# Tuning a nanobody against a Streptomycetaceae VOC family protein

The target is a VOC family protein from Streptomycetaceae: MPPSIGSIDQLGYVVKDVEAAMRHWTTNLGVGPFFYFPQAAVGRTFYLGEPTDARIAVGIAQAGDVQIELIQQLNPQAPSAYRDFLEERGEGLHHVGHFVTGEGDDTYDAFLARFAEADVEPYHHGDSGPGSRFAYLPTEEHGGTVVEVIETAQWGGFFDAIRAAAAGWDGSDPVREITVP

The starting nanobody, numbered sequentially rather than by an antibody scheme: DVQLVESGGGLVQPGGSLRLSCAASGFPFYVFAMGWFRQAPGKEREFIGAISNSGGKTYYAVSEKGRFTISRDNSKNTLYLQMNSLRPEDTAVYYCAASLGTTSVSREEKYVYWGQGTLVTVSS

The two are predicted to dock like this:
């Protein structure tokens, strides 16, 4: 049986100017509020097996059942999936993401093990602390997209809270900045 | 799963002091603003105060100005409430709560996660 990506929970975009992109999504597309990390917390990040110091700004909002993630790399020379995408494709949809539930065989490690059996290994992976791992799989053949798997033990409560904030949102306070100490 | 667990409640004499703690898990604590509320027997739940996600801003109900201090330690995922000069009228169940909003911090409906509460009794 081929490996399954499970539900698509996130659409991730690489953009040149995340603040301009958030204005577009909130003002013209009615998606918000965005929770904006001008510099996201970064743990360990690896690109093609090597550590990288890629730093990103991130805006996150909920659109129905799908999270919208907008990513701007702040240090454009650092190796990363985001640098490669921007150089090769420009701005656009980089990945579809699956949030593991932690139930049964829907865990981060089990997800990656199933794809490893099919000889698909991450080209970029990292975390922002315990229970926050993520990985990008090189699954772009035939006009496809990168598949991401996301561990939710640390951030699940945040993802649930942004879903709640989007429910019935009236357009007020469209960008809510979070400064990580 | 999100958990907020208050501790430090108990019996204290009038004029005494007590420090409550609220331990958080299941969400990135440093992202959320935190608040304290209390509910006395037979009364509506009332706002005590709040603190921003970074700890840089605090907000207090007018009635509690000067006696209570809210703080947080993001490295320990813990929120605190220091209560001084306690009075019998401070007897209540004390709740911590978490919000992603920075506006209307005194409104209960802005808080998405709540603890179970800890009882504080101020009595001779």
């Amino acid at each position: 049986m081929p490996p399954s990506i499970g539900s698509i929970d996130q659409l991730g975009y690489v953009v040149k100017d995340v603040e301009a992109a958030m204005r577009h999504w909130t003002t013209n597309l009615g998606v918000g509020p965005f929770f904006y990390f001008p510099q996201a917390a970064v743990g360990r990040t690896f690109y093609l097996g090597e550590p990288t110091d890629a730093r990103i700004a991130v805006g996150i909002a909920q659109a129905g059942d799908v999270q919208i993630e907008l990513i701007q790399q702040l240090n454009p020379q650092a190796p990363s999936a985001y640098r490669d995408f921007l150089e090769e494709r420009g701005e656009g949809l980089h990945h579809v993401g699956h949030f593991v539930t932690g139930e049964g065989d829907d865990t981060y490690d089990a997800f990656l093990a199933r794809f490893a059996e099919a000889d698909v290994e991450p080209y970029h992976h990292g975390d922002s602390g315990p229970g926050s791992r993520f990985a990008y799989l090189p699954t772009e053949e035939h006009g496809g997209t990168v598949v991401e798997v996301i561990e939710t033990a640390q951030w699940g409560g945040f993802f649930d809270a942004i879903r709640a904030a989007a429910a019935g949102w009236d357009g007020s306070d469209p960008v809510r900045e979070i400064t990580v100490p | 799963d999100v958990q907020l667990v208050e501790s430090g409640g108990g019996l204290v004499q009038p004029g005494g002091s007590l420090r409550l703690s609220c331990a958080a898990s299941g969400f990135p604590f440093y992202v959320f603003a935190m608040g304290w509320f209390r509910q006395a027997p037979g009364k509506e739940r009332e706002f005590i105060g709040a603190i921003s996600n970074s700890g840089g801003k605090t907000y207090y109900a007018v009635s509690e100005k000067g006696r209570f201090t809210i703080s947080r330690d993001n490295s320990k995922n813990t929120l605190y409430l220091q209560m001084n000069s306690l009075r019998p009228e401070d007897t209540a169940v004390y709740y911590c709560a978490a919000s992603l909003g920075t506006t209307s911090v005194s409104r209960e409906e802005k808080y998405v996660y709540w603890g179970q509460g800890t009882l504080v009794t101020v009595s001779s």

Every structure and outcome here comes from a computational prediction, not from a laboratory measurement.

## 1. What does F27H+L100F do to the starting design?

It causes a large predicted loss, so the starting design remains the reference, the best design so far. In the reference, F27 in the binder's CDR1 loop rests on target G157, while L100 in CDR3 lies against target F35, F158 and A161. The variant cannot be placed reliably on the target, and either mutation could be responsible.

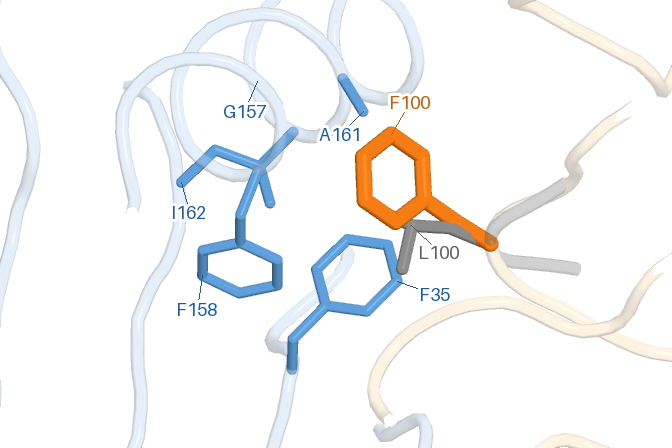
L100F laid onto the reference pose near target F35, F158 and A161, with the old side chain gray, the new one orange and target residues blue. Here and below, any dashes link polar atoms that lie close in one sampled model; some don't hold up in repeat predictions, and the text doesn't count them.

## 2. How does V31T fare in CDR1?

The variant is a far poorer predicted binder. V31 nestles among target F37, W155, F158 and I178, but with threonine no dependable complex emerges. Threonine has nearly the shape of valine, with a hydroxyl replacing a methyl, which suggests that this hydrophobic patch resists burying a polar group.

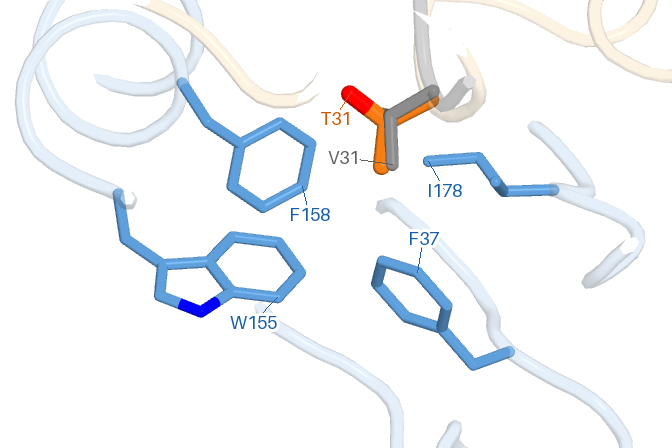
V31T among target F37, W155, F158 and I178.

## 3. What happens with N53F in CDR2?

This mutation is predicted to be severely damaging. N53 only grazes target I178 and T179, yet phenylalanine leaves the binding arrangement uncertain. The site may lack room for a ring, or may need asparagine's polar amide.

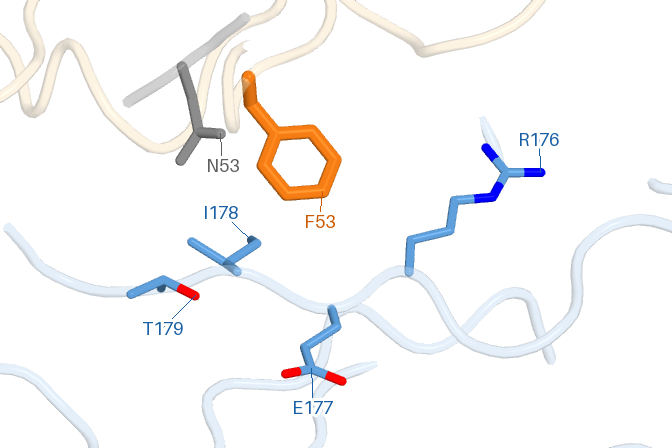
N53F beside target E177, I178 and T179.

## 4. What is the effect of G26L+F32Y?

The predicted effect is strongly negative. In CDR1, G26 makes a backbone-to-backbone hydrogen bond with target G157, and F32 presses against target F158 and A161. The variant has no trustworthy placement. Leucine may restrict a backbone shape that glycine allows, or tyrosine's hydroxyl may fit badly, but this trial cannot separate them.

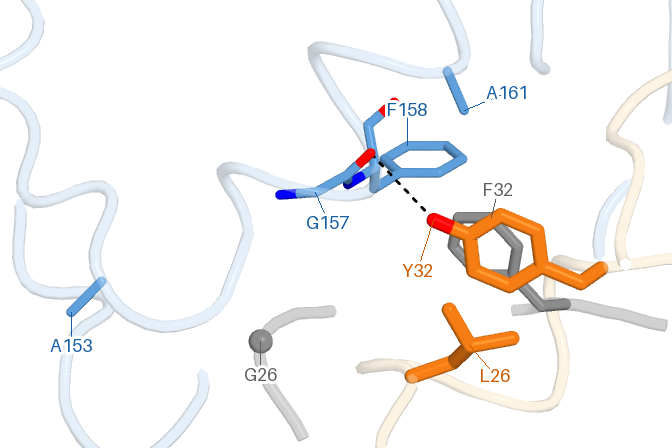
G26L+F32Y with target G157, F158 and A161.

## 5. Does S99L in CDR3 make a difference?

It brings a predicted gain, and the variant becomes the reference. Neither serine nor leucine holds a consistent contact with the target, so the contacts do not explain the result. One possibility is that leucine steadies the loop that presents its neighbor, L100.

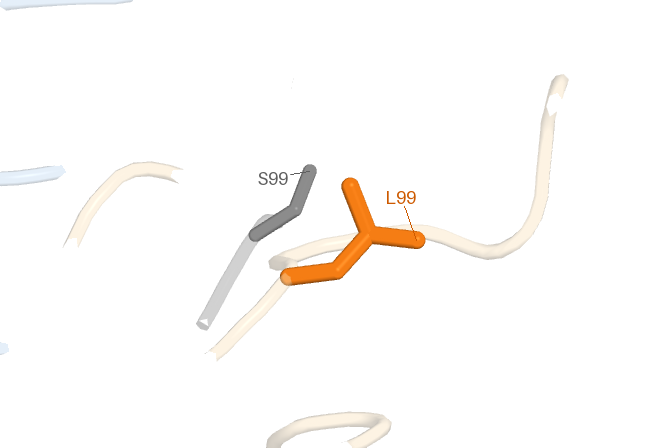
S99L, with no target residue close enough to draw.

## 6. How does N53R compare with the new reference?

It is a much poorer predicted binder. In this reference, N53 forms a hydrogen bond to the backbone of target T179, whereas the arginine variant finds no convincing position. Since phenylalanine also fares badly, the site seems to prefer a compact polar side chain to a bulky one, whether aromatic or charged.

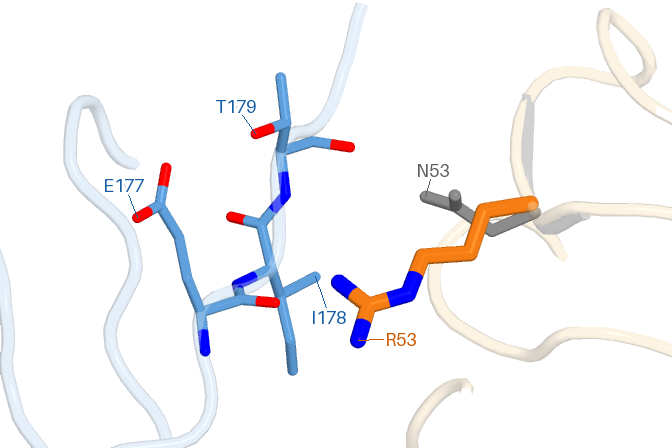
N53R laid onto the reference pose, beside target E177, I178 and T179.

## 7. What follows from K110Q in CDR3?

The mutation is predicted to be tolerated, with essentially no change, and is not carried forward. Neither lysine nor glutamine has a lasting contact with the target, so the positive charge here appears dispensable.

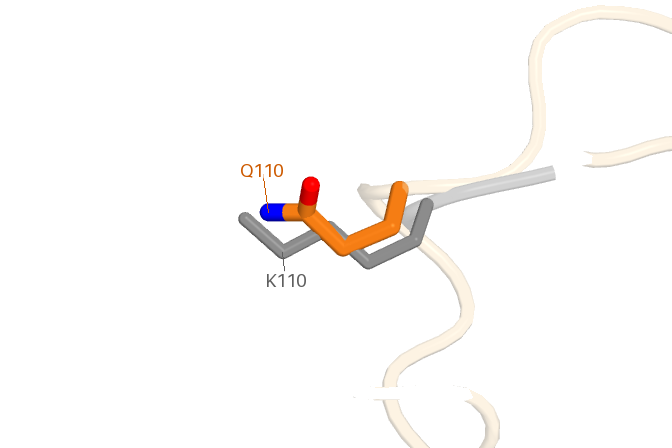
K110Q, with no target residue near enough to show.

## 8. How does the design respond to Y30A?

It suffers a large predicted loss. Y30 in CDR1 leans on target V180, and cutting it back to a methyl group leaves the complex poorly defined. Alanine is probably too short to supply the packing surface that the ring provides.

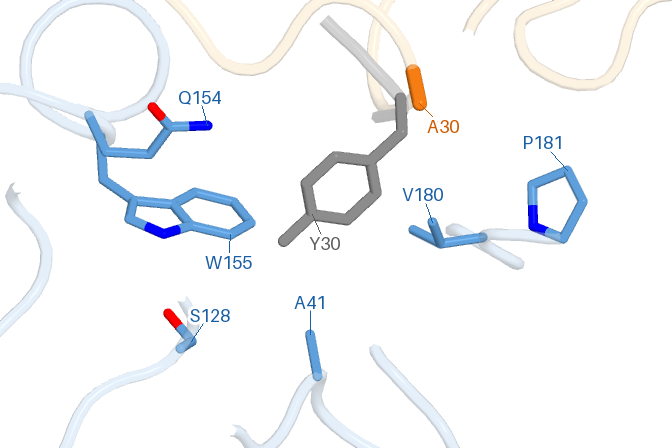
Y30A near target A41, W155, V180 and P181.

## 9. What does V112D do in CDR3?

This mutation is predicted to be advantageous, and it joins S99L in the reference. Valine only brushes target A161, while aspartate sits more firmly against it. The closer contact may contribute, although alanine offers no partner for a negative charge, so the chemistry behind the gain is unclear.

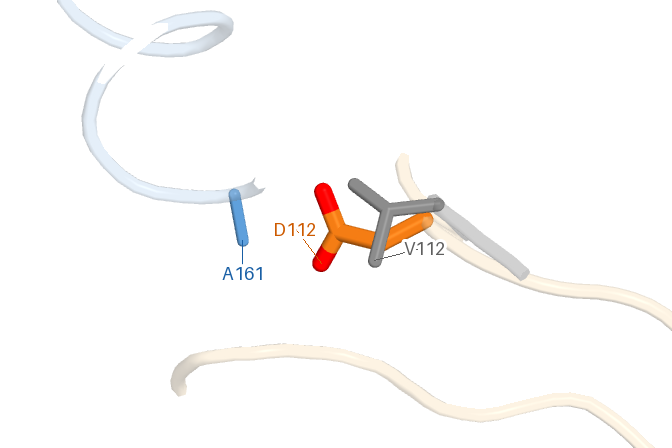
V112D next to target A161.

## 10. What about Y113E, one position along?

The predicted effect is sharply negative. Y113 lies against target G157 and hydrogen bonds to its backbone, but glutamate keeps no stable contact with the target. Glycine leaves an open spot on the target helix, which plausibly suits a flat ring better than a flexible, charged chain.

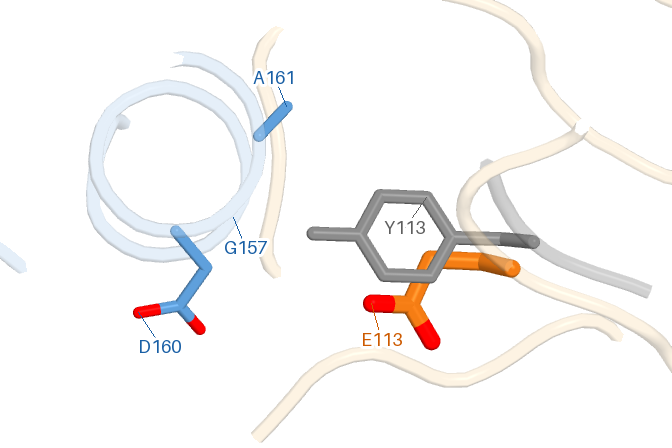
Y113E alongside target G157, D160 and A161.

## 11. Where does L100T leave the design?

It leaves a far poorer predicted binder. Threonine still touches target F35 and F158 but loses leucine's contact with target A161. Being shorter and more polar, it likely covers this hydrophobic surface less well, even where contact survives.

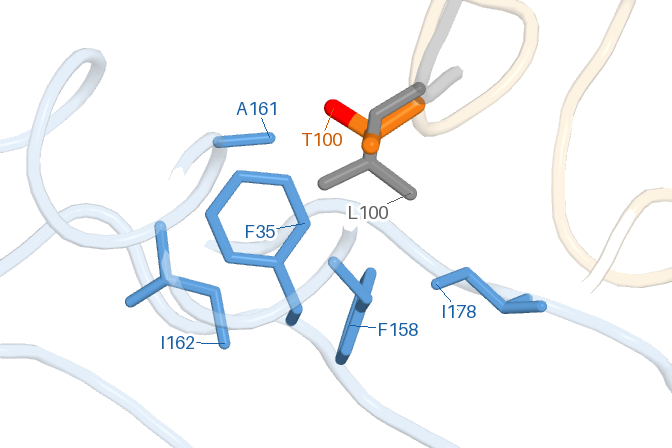
L100T with target F35, F158 and A161.

## 12. How does Y30L play out?

The result is a predicted loss. Y30 now contacts target A41 and V180; leucine keeps V180 but trades A41 for target P181, which binder S54 also comes to touch. The new contacts apparently do not make up for the ring. Leucine costs less than alanine did in an earlier reference, consistent with a need for bulk here.

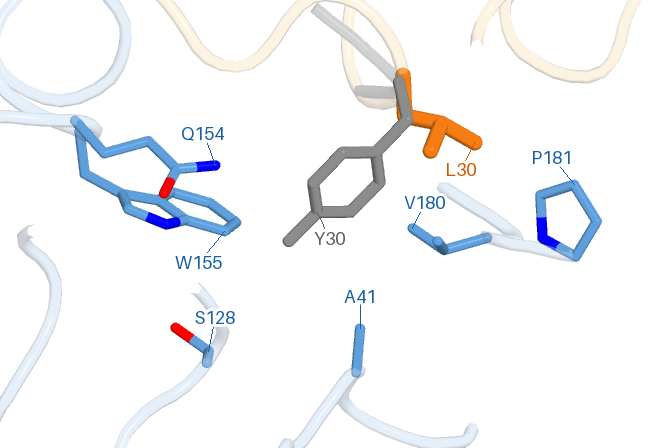
Y30L near target A41, V180 and P181.

## 13. What comes of Y113K?

Lysine is predicted to be highly damaging. Where tyrosine provides packing and a hydrogen bond at target G157, this variant yields no reliable bound structure. With either charge faring badly, the likelier problem is the loss of tyrosine's ring and hydroxyl.

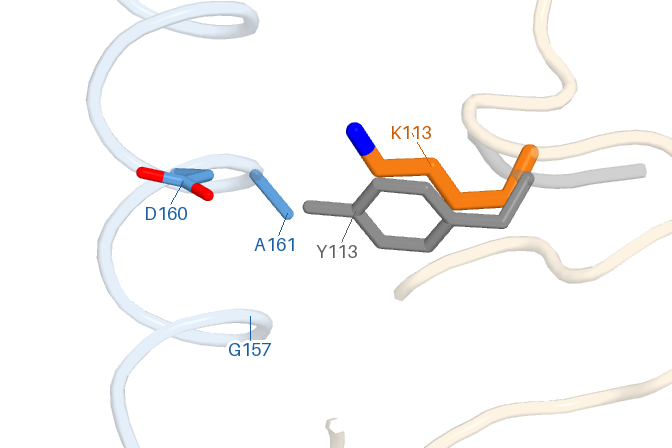
Y113K alongside target G157, D160 and A161.

## 14. Does F32W change the picture?

Yes, it produces a large predicted loss. Tryptophan retains the contacts with target F158 and A161, but others in CDR1 disappear: G26 loses its hydrogen bond to target G157, F27 comes off that same residue, and P28 leaves target F158. The larger ring seems to wedge the loop away from the helix, so a mutation can keep its own contacts while disturbing its neighbors'.

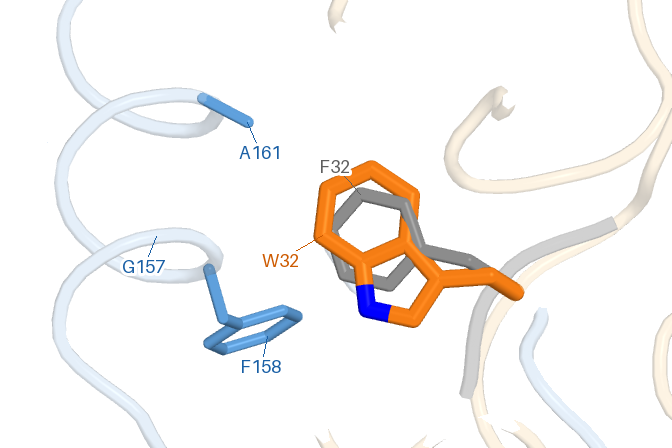
F32W with target G157, F158 and A161.

## 15. What does L99I+K110Q do to CDR3?

The predicted effect is neutral, and the reference keeps L99 and K110. Neither position engages the target consistently, before or after. Because K110Q alone also changes little, position 99 appears to accept either of these similarly sized hydrophobic residues.

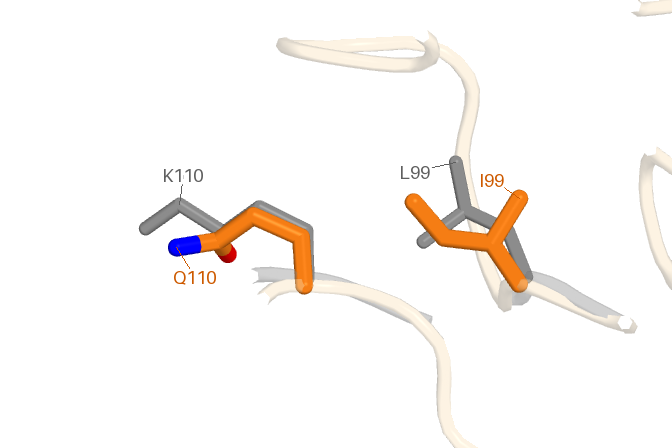
L99I+K110Q, with no target residue close enough to appear.

## 16. How does F32N compare?

This variant is a much poorer predicted binder. The ring that meets target F158 and A161 gives way to a small polar amide, and the nanobody's placement becomes uncertain. Taken with F32W, this suggests that position 32 needs both hydrophobicity and a particular size.

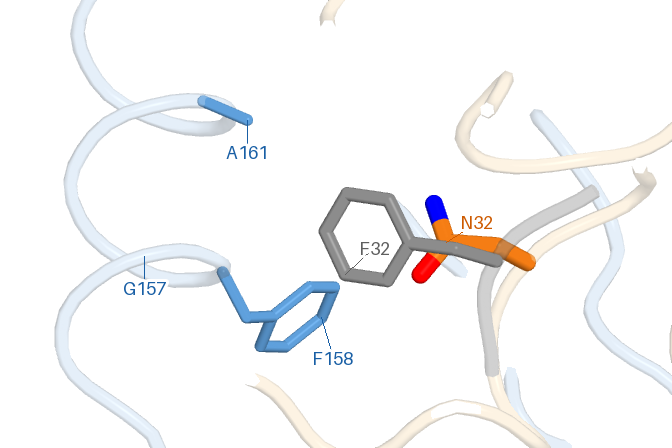
F32N near target G157, F158 and A161.

## 17. What happens with V31F+S54D?

The variant is a better predicted binder and becomes the reference. F31 keeps valine's contacts with target F37, W155, F158 and I178 and also reaches target V180. In CDR2, D54 skims target T179, where serine had no persistent contact, and elsewhere binder L100 picks up target I178. Fuller hydrophobic packing is a plausible explanation that agrees with V31T, but neither mutation is tested alone, so neither can take the credit.

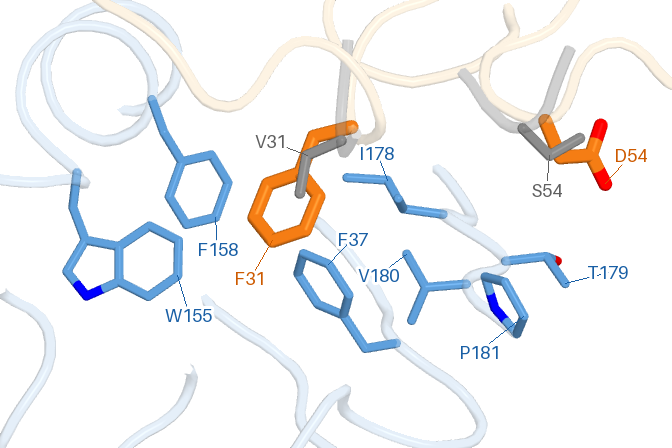
V31F+S54D with target F37, W155, F158, I178, T179 and V180.

## 18. How does Y113E behave in this reference?

Again it brings a large predicted loss. Glutamate gives up tyrosine's packing and hydrogen bond at target G157 and establishes nothing steady in return. The mutations at binder positions 31 and 54 do not seem to lessen the dependence on Y113.

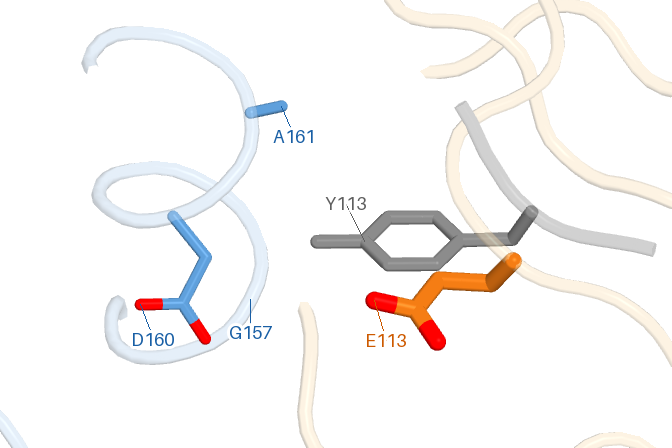
Y113E beside target G157, D160 and A161.

## What does this target want from a binder?

The highest-ranked variant carries V31F+S54D+S99L+V112D. It is a far better predicted binder than the start, with a confidently modelled interface.

Its sequence is: DVQLVESGGGLVQPGGSLRLSCAASGFPFYFFAMGWFRQAPGKEREFIGAISNDGGKTYYAVSEKGRFTISRDNSKNTLYLQMNSLRPEDTAVYYCAALLGTTSVSREEKYDYWGQGTLVTVSS

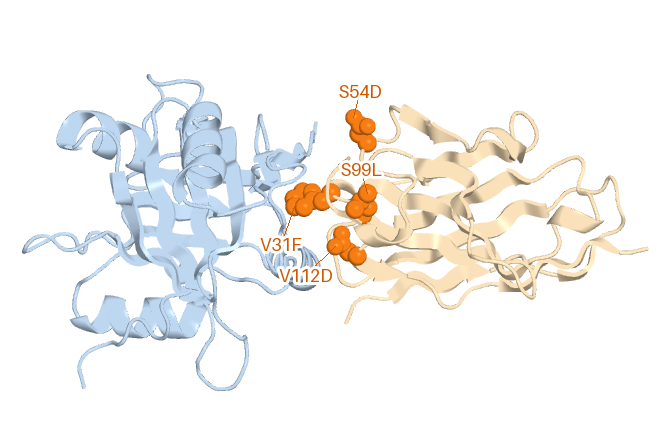
The whole final complex, with the target pale blue, the binder pale orange and side chains that differ from the start as orange spheres.

The predictions favor hydrophobic side chains over the patch formed by target F35, F37, W155, F158, A161 and I178. Binder positions 31, 32 and 100 do this work, supported by P28. Position 31 accepts valine or, alongside D54, phenylalanine. Of the residues tried, phenylalanine does best at 32 and leucine at 100.

Around target G157, the favored arrangement combines the backbone hydrogen bond of binder G26 with the rings of F27 and Y113. Binder N53 hydrogen bonds to the backbone of target T179, and in the final model binder T103, never varied, bonds to target D173. The predictions also prefer aspartate at binder position 112, leucine or isoleucine at 99 and tyrosine at 30, although positions 99 and 30 are not among the final contacts.

They argue against polar replacements at binder positions 31, 32 and 100, extra bulk at 32 or 53, a smaller side chain at 30, and either charge in place of Y113.